# Reading a nanobody interface on an archaeal STAS domain

The nanobody studied here covers a mostly helical surface of an archaeal STAS domain-containing protein. Leucines, alanines, an isoleucine and a phenylalanine make this patch largely hydrophobic, while arginine, lysine and glutamine add polar groups. All structures and binding effects described are computed predictions, not measurements.

Target sequence: MEIEEKSVGNVEILSLNGRLDAYLSNGVERSINALIDKGSVRIVANFDGVEYISSSGLRVMLASLKRLKKVQGDIKLACLKPYVKEVFDIAGFTQLFEIYEREEEAVNSFKGKKL

Starting nanobody: QVQLVESGGGLVQPGGSLRLSCAASGFIFLFYAMNWVRQPPGKGLEWVSAIDSFLGEEYYADSVEGRFTIIRDNDKKMVYLQMTSLKTEDTAVYYCARVSIYEFFLGRRGADPEGQGTQVTVSS

Predicted complex (target, then binder):
Amino acid sequence: MEIEEKSVGNVEILSLNGRLDAYLSNGVERSINALIDKGSVRIVANFDGVEYISSSGLRVMLASLKRLKKVQGDIKLACLKPYVKEVFDIAGFTQLFEIYEREEEAVNSFKGKKL
Amino acid sequence: QVQLVESGGGLVQPGGSLRLSCAASGFIFLFYAMNWVRQPPGKGLEWVSAIDSFLGEEYYADSVEGRFTIIRDNDKKMVYLQMTSLKTEDTAVYYCARVSIYEFFLGRRGADPEGQGTQVTVSS
Repeated sequence: MEIEEKSVGNVEILSLNGRLDAYLSNGVERSINALIDKGSVRIVANFDGVEYISSSGLRVMLASLKRLKKVQGDIKLACLKPYVKEVFDIAGFTQLFEIYEREEEAVNSFKGKKL
Repeated sequence: QVQLVESGGGLVQPGGSLRLSCAASGFIFLFYAMNWVRQPPGKGLEWVSAIDSFLGEEYYADSVEGRFTIIRDNDKKMVYLQMTSLKTEDTAVYYCARVSIYEFFLGRRGADPEGQGTQVTVSS
């Protein structure tokens, strides 16, 4: 599956597999929009299966972040391979997104301090 | 070397139309939001319009909304400003300017000119 979804607590996890080109990016956008429409505002995108990202992929990630911020949510990224991380660095996206080495770290970052 | 070359200005009567062009080179065009700013005679710079690279969202100052259209061509690395219903208060030197997508996402609009600008004069 190019896009696999799972939940850990109140965090939704999208595992992306393949090239984040125009086709996969449209699917990612639809998946994220559907989650937001259902009230899910804590999303982790796992990039372990992604070795390439196009301008369409960058657009979708930025659009998703912007939409989530409007509803007091967030999308956090995990497992970026070096080339993809470099593209994000050049675009300035590493200053906009929280990026983690491992999926578990990204999921745990949504855990607020209780009381 | 970053270059922004504005053109298309001229003299036009009130109510008229004009299309400005901005040719960009020397930087990764997709990573910048593009703006039009203008400097009326004897005044400071004022922001006119902006368009981002990835989302295609257009933004306008209240004074020009409904009359001006910003257009971006990523393949040609061009930005245009289609102006209609021009008024004497639109008289200014117009510049295109770039803002990194990072700064634009944080709300920055406008930037310092990097080109020579193009003169628009609206007069009877």

Numbering is sequential along each chain and follows no antibody scheme. At the start, binder Phe31 rests on target Ile90 and Ala91, binder Phe54 on target Leu58, Arg59 and Phe93, and binder Leu55 on target Ala63. Target Lys66 forms a salt bridge with binder Glu57 and a hydrogen bond with binder Tyr59. Binder Tyr102 and Phe105, in the CDR3 loop, complete the interface.

Every mutation is in the binder. Each variant is made from, and compared with, the best design so far, called the parent.

## 1. Glu57→Asp

What happens when Glu57→Asp shortens an acidic side chain in CDR2?

Predicted binding is essentially unchanged, and the parent keeps Glu57. Both acids form the salt bridge to target Lys66, whose flexible side chain can presumably make up for the missing methylene.

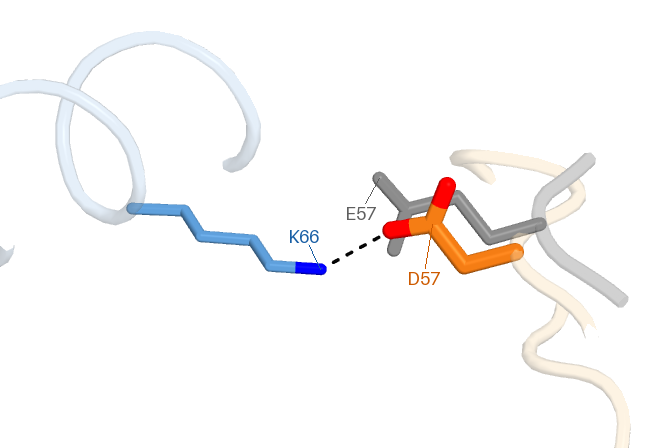
Glu57→Asp beside target Lys66, with the old side chain gray, the new one orange and the target blue. In every panel, a dashed line is a polar contact in that particular model; the discussion ignores those that don't recur across predictions.

## 2. Tyr102→Trp/Phe105→Tyr

How does exchanging aromatics in CDR3, Tyr102→Trp/Phe105→Tyr, affect binding?

The predicted effect is positive, and this variant becomes the parent. Trp102 gives up tyrosine's hydrogen bond to target Gln95, but still covers Gln95 and Leu96 and also reaches Gly92. Tyr105 keeps target Leu62 and Leu96 while losing Leu65 and Lys66. The broader indole is a plausible source of the gain, though the mutations are not tested separately.

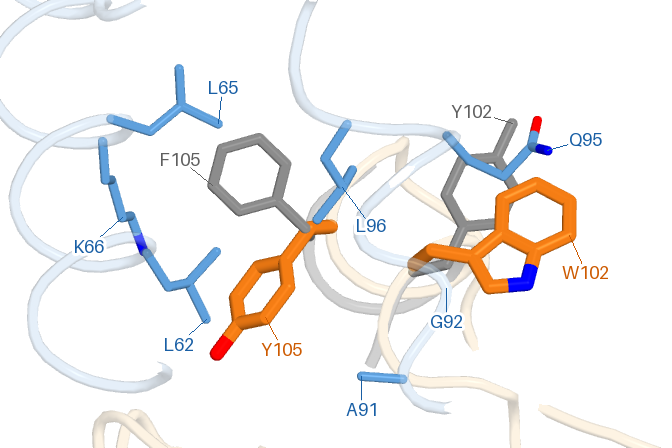
Tyr102→Trp/Phe105→Tyr among target Leu62, Leu65, Lys66, Gly92, Gln95 and Leu96.

## 3. Phe54→Trp/Glu57→Asn

What follows when Phe54→Trp/Glu57→Asn enlarges a ring and removes a charge?

Predicted binding is far weaker, with no reliable placement on the target. In the parent, Phe54 nestles among target Leu58, Arg59, Leu62 and Phe93, and Glu57 pairs with target Lys66. Tryptophan may crowd that site, and asparagine cannot form a salt bridge; either could matter.

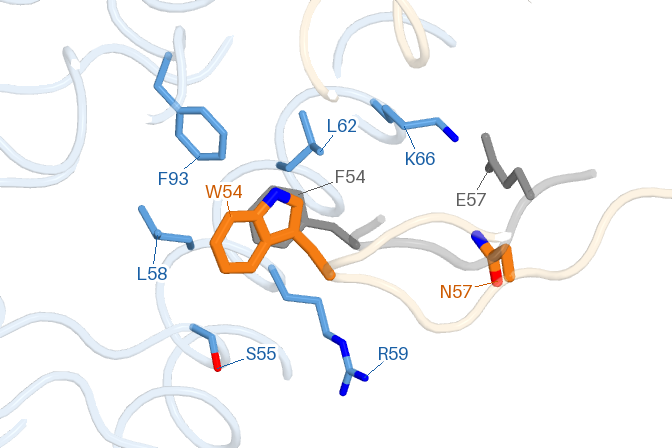
Phe54→Trp/Glu57→Asn with target Leu58, Arg59, Leu62, Lys66 and Phe93.

## 4. Leu55→Trp/Glu57→Phe

Does a more aromatic CDR2, Leu55→Trp/Glu57→Phe, suit this surface?

The pair is predicted to weaken binding greatly, and the bound arrangement becomes uncertain. Leu55 ordinarily lies against target Ala63, where an indole may not fit. Phe57 also leaves target Lys66 without its acidic partner.

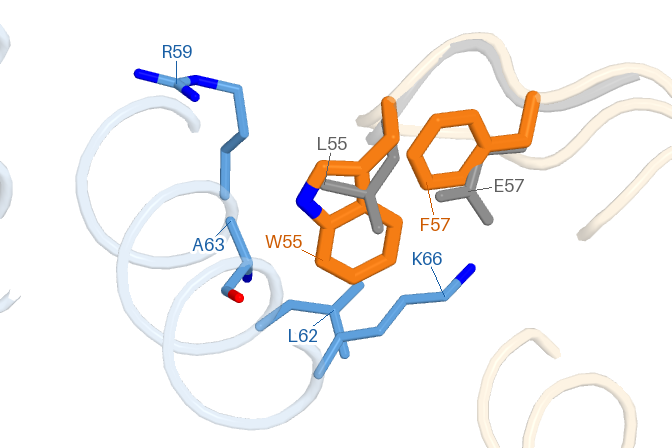
Leu55→Trp/Glu57→Phe laid onto the parent's pose, near target Arg59, Leu62, Ala63 and Lys66.

## 5. Gly110→Ser

What does Gly110→Ser, further along CDR3, do?

The predicted effect is about neutral, so Gly110 stays. Neither residue makes lasting contact with the target, and the loop appears to tolerate a small side chain here.

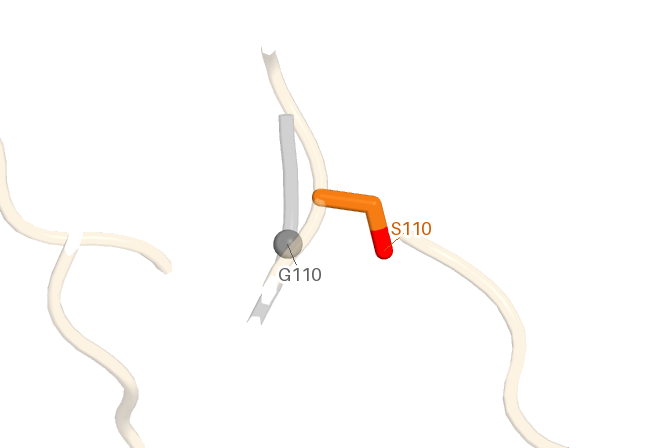
Gly110→Ser, with no target residue near enough to draw.

## 6. Glu57→Tyr/Trp102→Lys

How does the binder fare with Glu57→Tyr/Trp102→Lys?

The predicted effect is strongly negative, and no dependable pose emerges. The variant removes both the acid facing target Lys66 and the indole covering target Gly92, Gln95 and Leu96. A slender, charged lysine is probably a poor substitute for that flat ring, but its share of the loss is unknown.

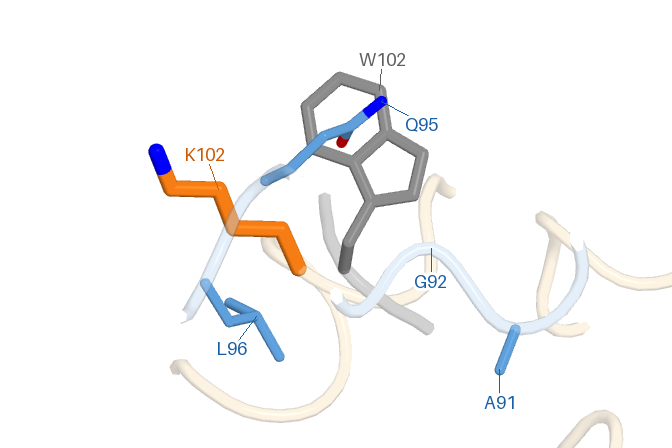
Trp102→Lys beside target Ala91, Gly92, Gln95 and Leu96.

## 7. Phe31→Arg/Tyr105→Asn

What if Phe31→Arg/Tyr105→Asn puts polar side chains in CDR1 and CDR3?

Binding is predicted to weaken sharply, leaving the nanobody without a clear position. The parent's Phe31 touches target Leu58, Ile90 and Ala91, and its Tyr105 touches target Leu62 and Leu96. These hydrocarbon side chains offer no hydrogen bonds, so burying polar groups against them is likely costly.

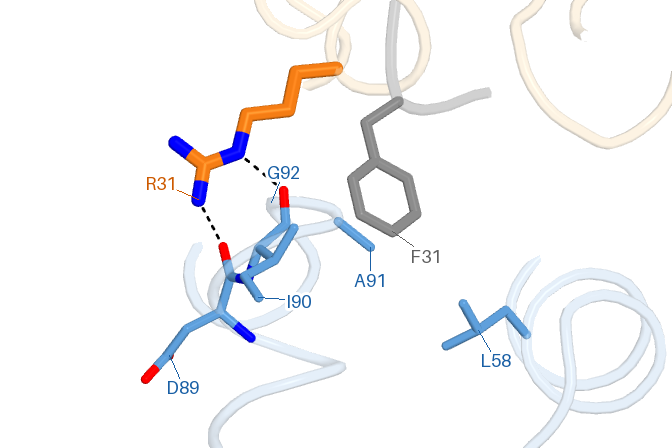
Phe31→Arg near target Leu58, Asp89, Ile90 and Ala91.

## 8. Tyr105→Ala/Leu106→Arg

What comes of the adjacent mutations Tyr105→Ala/Leu106→Arg?

Much weaker binding is predicted, and the complex cannot be modelled with confidence. In the parent both residues lean on target Leu96, and Tyr105 also meets target Leu62. Removing the ring and placing a charge next door probably strips these leucines of their nonpolar cover.

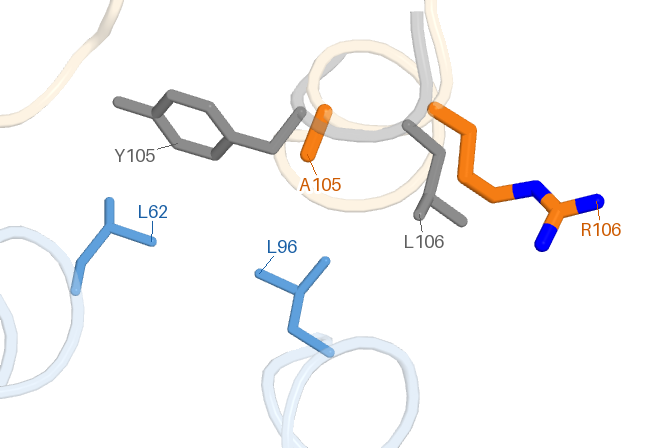
Tyr105→Ala/Leu106→Arg laid onto the parent's pose, with target Leu62 and Leu96.

## 9. Phe54→Tyr/Tyr105→Phe

Phe54→Tyr/Tyr105→Phe adds a hydroxyl to one ring and takes it from another; what is the result?

Predicted binding is far weaker, with no trustworthy pose. Phe105 already fits against the target in the starting design, so suspicion falls on Tyr54. Its hydroxyl may lack room or a partner near target Leu58, Leu62 and Phe93.

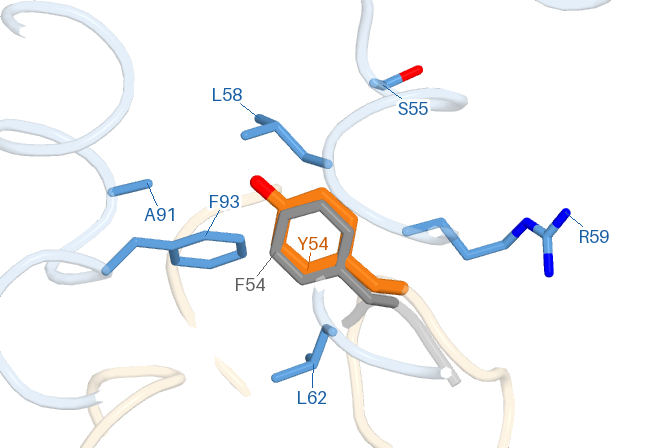
Phe54→Tyr among target Ser55, Leu58, Arg59, Leu62 and Phe93.

## 10. Glu57→Asp/Tyr105→Phe

How does Glu57→Asp/Tyr105→Phe compare with the parent?

Predicted binding is about the same, and neither mutation is kept. Asp57 preserves the salt bridge to target Lys66 but loses glutamate's packing against it. Phe105 adds target Leu65 and Lys66 to its contacts, so small effects may cancel. The result also supports Tyr54 as the likely problem in variant 9.

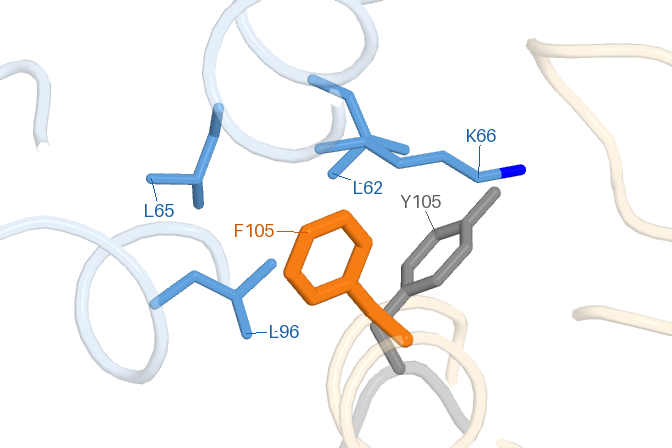
Tyr105→Phe with target Leu62, Leu65, Lys66 and Leu96.

## 11. Ile101→Leu/Trp102→Thr

What is the effect of Ile101→Leu/Trp102→Thr in CDR3?

The predicted effect is negative. Thr102 hydrogen-bonds to the backbone of target Gly92 and still touches Gln95, but no longer reaches Leu96. Binder residue 101 only grazes the target in either form, while binder Phe54 picks up target Ser55. The new contacts apparently fail to repay the lost aromatic surface.

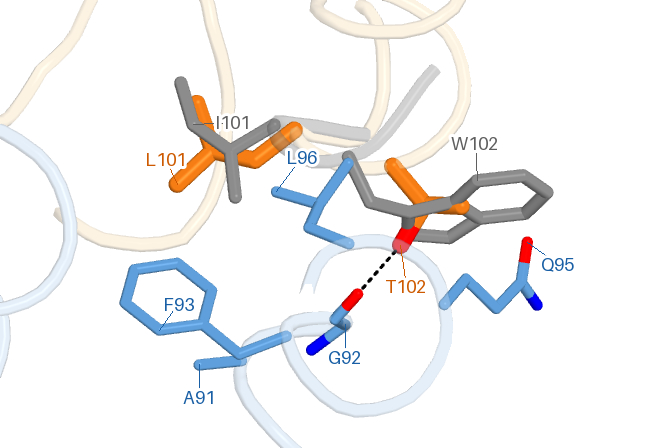
Ile101→Leu/Trp102→Thr beside target Ala91, Gly92, Phe93, Gln95 and Leu96.

## 12. Phe31→Leu/Glu57→Tyr

Where does Phe31→Leu/Glu57→Tyr leave the design?

It is predicted to weaken binding severely, and the pose is unresolved. Leucine may cover target Leu58, Ile90 and Ala91 less fully than phenylalanine, and tyrosine cannot replace the salt bridge to target Lys66. Every variant so far without an acid at binder position 57 fares badly, but each carries another mutation too.

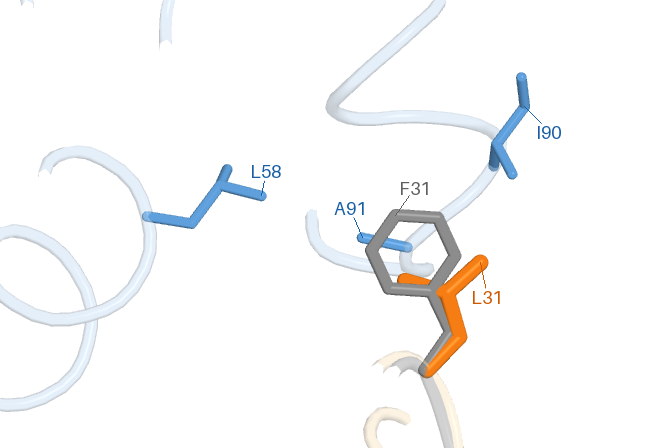
Phe31→Leu laid onto the parent's pose, against target Leu58, Ile90 and Ala91.

## 13. Phe54→Leu/Asp112→Val

What happens when Phe54→Leu/Asp112→Val introduces branched aliphatic side chains?

Predicted binding is stronger, and both mutations pass into the new parent. Leu54 retains target Leu58, Arg59, Leu62 and Phe93, and binder Tyr105 gains contact with target Lys66. Leucine may fit the site more comfortably than a rigid ring. Binder residue 112 has no persistent target contact before or after, although an indirect effect through CDR3 remains possible.

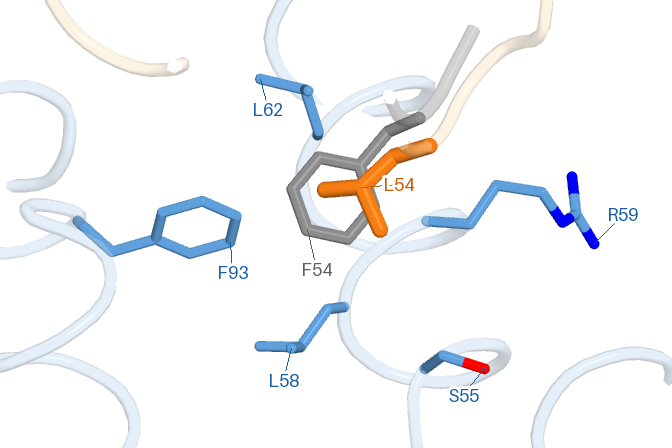
Phe54→Leu among target Ser55, Leu58, Arg59, Leu62 and Phe93.

## 14. Leu30→Val/Tyr105→Leu

How do the smaller side chains of Leu30→Val/Tyr105→Leu perform?

A large negative effect is predicted, with no convincing bound arrangement. The parent's Leu30 touches target Ser55, and its Tyr105 spans target Leu62 and Lys66. Both replacements are hydrophobic, so the loss may reflect insufficient reach or unsuitable shape at either site.

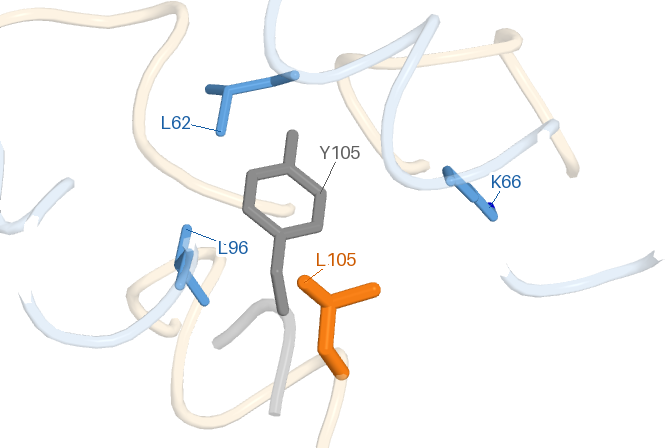
Tyr105→Leu near target Leu62, Lys66 and Leu96.

## 15. Tyr105→Phe

What does Tyr105→Phe do on its own?

It is predicted to strengthen binding and is carried forward. Where tyrosine meets target Leu62 and Lys66, phenylalanine also reaches Leu65 and Leu96. Without its hydroxyl, the ring seems to settle better among the leucines. Variant 10 shows no such gain, perhaps because its residues at 54, 57 and 112 differ.

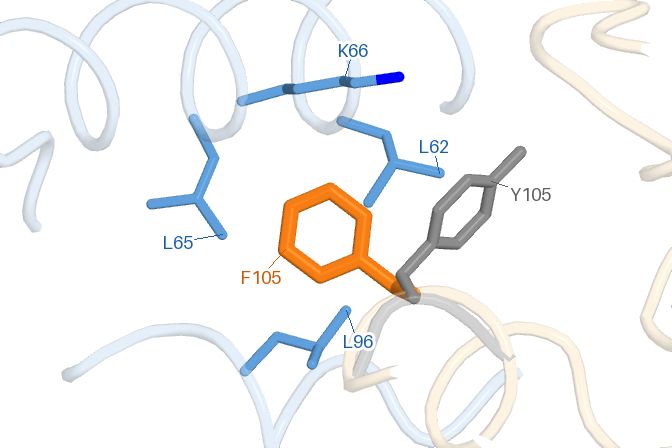
Tyr105→Phe against target Leu62, Leu65, Lys66 and Leu96.

## 16. Leu54→Phe/Trp102→Tyr

What if Leu54→Phe/Trp102→Tyr restores the starting residues at these positions?

Predicted binding becomes far weaker. Phe54 touches the same target residues as leucine, while Tyr102 keeps target Gln95 and Leu96 but loses Gly92. These contacts hardly explain so large a drop. The variant is simply the starting design plus Val112, which suggests that valine alone does not supply the parent's advantage.

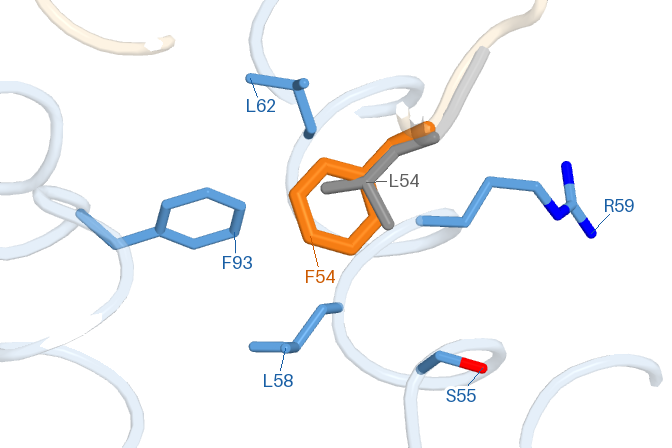
Leu54→Phe with target Ser55, Leu58, Arg59, Leu62 and Phe93.

## 17. Ile101→Met/Phe105→Tyr

How does the interface respond to Ile101→Met/Phe105→Tyr?

Weaker binding is predicted, despite added contacts. Met101 presses on target Leu62 and Phe93, which isoleucine merely brushes. Tyr105 keeps the ring's contacts and hydrogen-bonds to the backbone of target Lys66. However, binder Leu30 loses target Ser55, hinting that a closer fit in CDR3 comes at a cost in CDR1. Variant 15 also favors phenylalanine at 105.

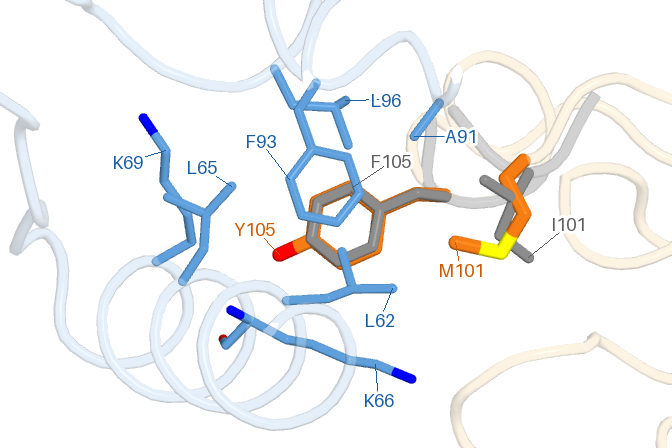
Ile101→Met/Phe105→Tyr among target Leu62, Leu65, Lys66, Phe93 and Leu96.

## 18. Arg108→Val

What does removing a CDR3 charge through Arg108→Val do?

The predicted effect is strongly negative. Neither residue holds a steady contact with the target, so direct contacts offer no explanation. The pose does shift, and arginine may help maintain the loop shape that presents binder Trp102 and Phe105.

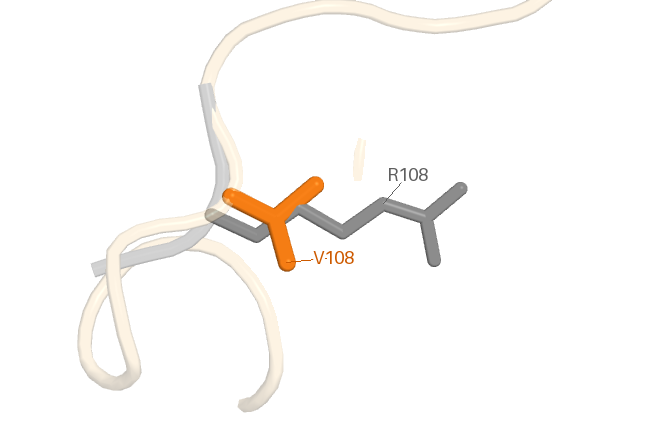
Arg108→Val, with the parent laid onto the variant's pose and no target residue near enough to draw.

## 19. Leu54→Gln

What results from Leu54→Gln, which brings in an amide of similar size?

This mutation is predicted to weaken binding greatly, and no reliable pose is found. Leu54 lies among target Leu58, Arg59, Leu62 and Phe93, where an amide would probably shed water without finding adequate hydrogen-bond partners. This agrees with the suspected cost of a hydroxyl there in variant 9.

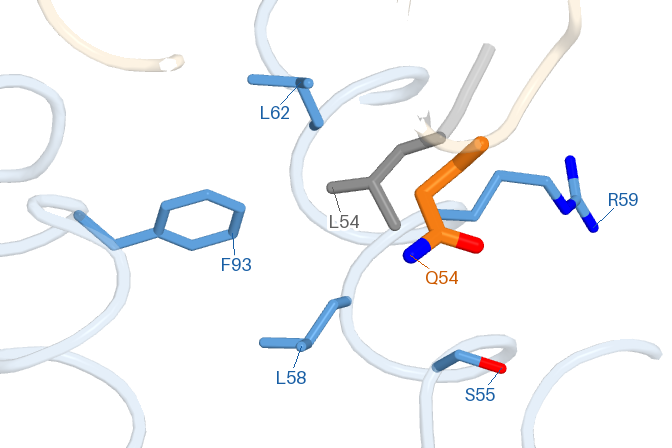
Leu54→Gln laid onto the parent's pose, near target Leu58, Arg59, Leu62 and Phe93.

## What this target wants from a binder

The best design is variant 15, which differs from the start by Phe54→Leu/Tyr102→Trp/Asp112→Val. Its predicted binding is far stronger than the starting design's, and its interface is modelled with moderate confidence.

Final sequence: QVQLVESGGGLVQPGGSLRLSCAASGFIFLFYAMNWVRQPPGKGLEWVSAIDSLLGEEYYADSVEGRFTIIRDNDKKMVYLQMTSLKTEDTAVYYCARVSIWEFFLGRRGAVPEGQGTQVTVSS

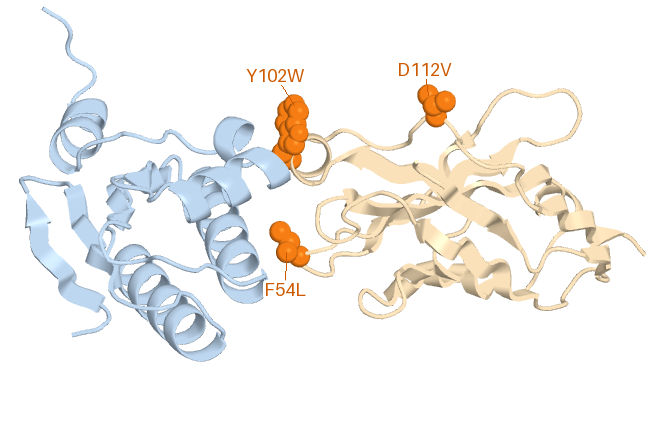
The final complex, with the target pale blue, the binder pale orange and Phe54→Leu/Tyr102→Trp/Asp112→Val as orange spheres.

The predictions favor hydrophobic side chains of particular shapes. At binder position 54 they favor leucine, set among target Leu58, Arg59, Leu62 and Phe93. At 102 they favor a broad tryptophan across target Gly92, Gln95 and Leu96. Both choices arrive in paired mutations, so their individual gains are inferred. At 105 they favor an aromatic ring against target Leu62, Leu65, Lys66 and Leu96, with phenylalanine ahead of tyrosine in the final background.

Around this core, the favored designs keep an acid at binder position 57 for target Lys66, with glutamate and aspartate performing similarly. They also retain the nonpolar contacts of binder Leu30, Phe31, Leu55 and Leu106, although none of these is tested alone.

The predictions argue against a polar side chain at binder position 54 and against replacing binder Arg108 with valine, even though it has no steady target contact. Paired mutations also caution against a bulkier residue at 54, a neutral one at 57, and a nonaromatic one at 102 or 105. On this surface, well-fitted nonpolar packing appears to count for more than an added hydrogen bond.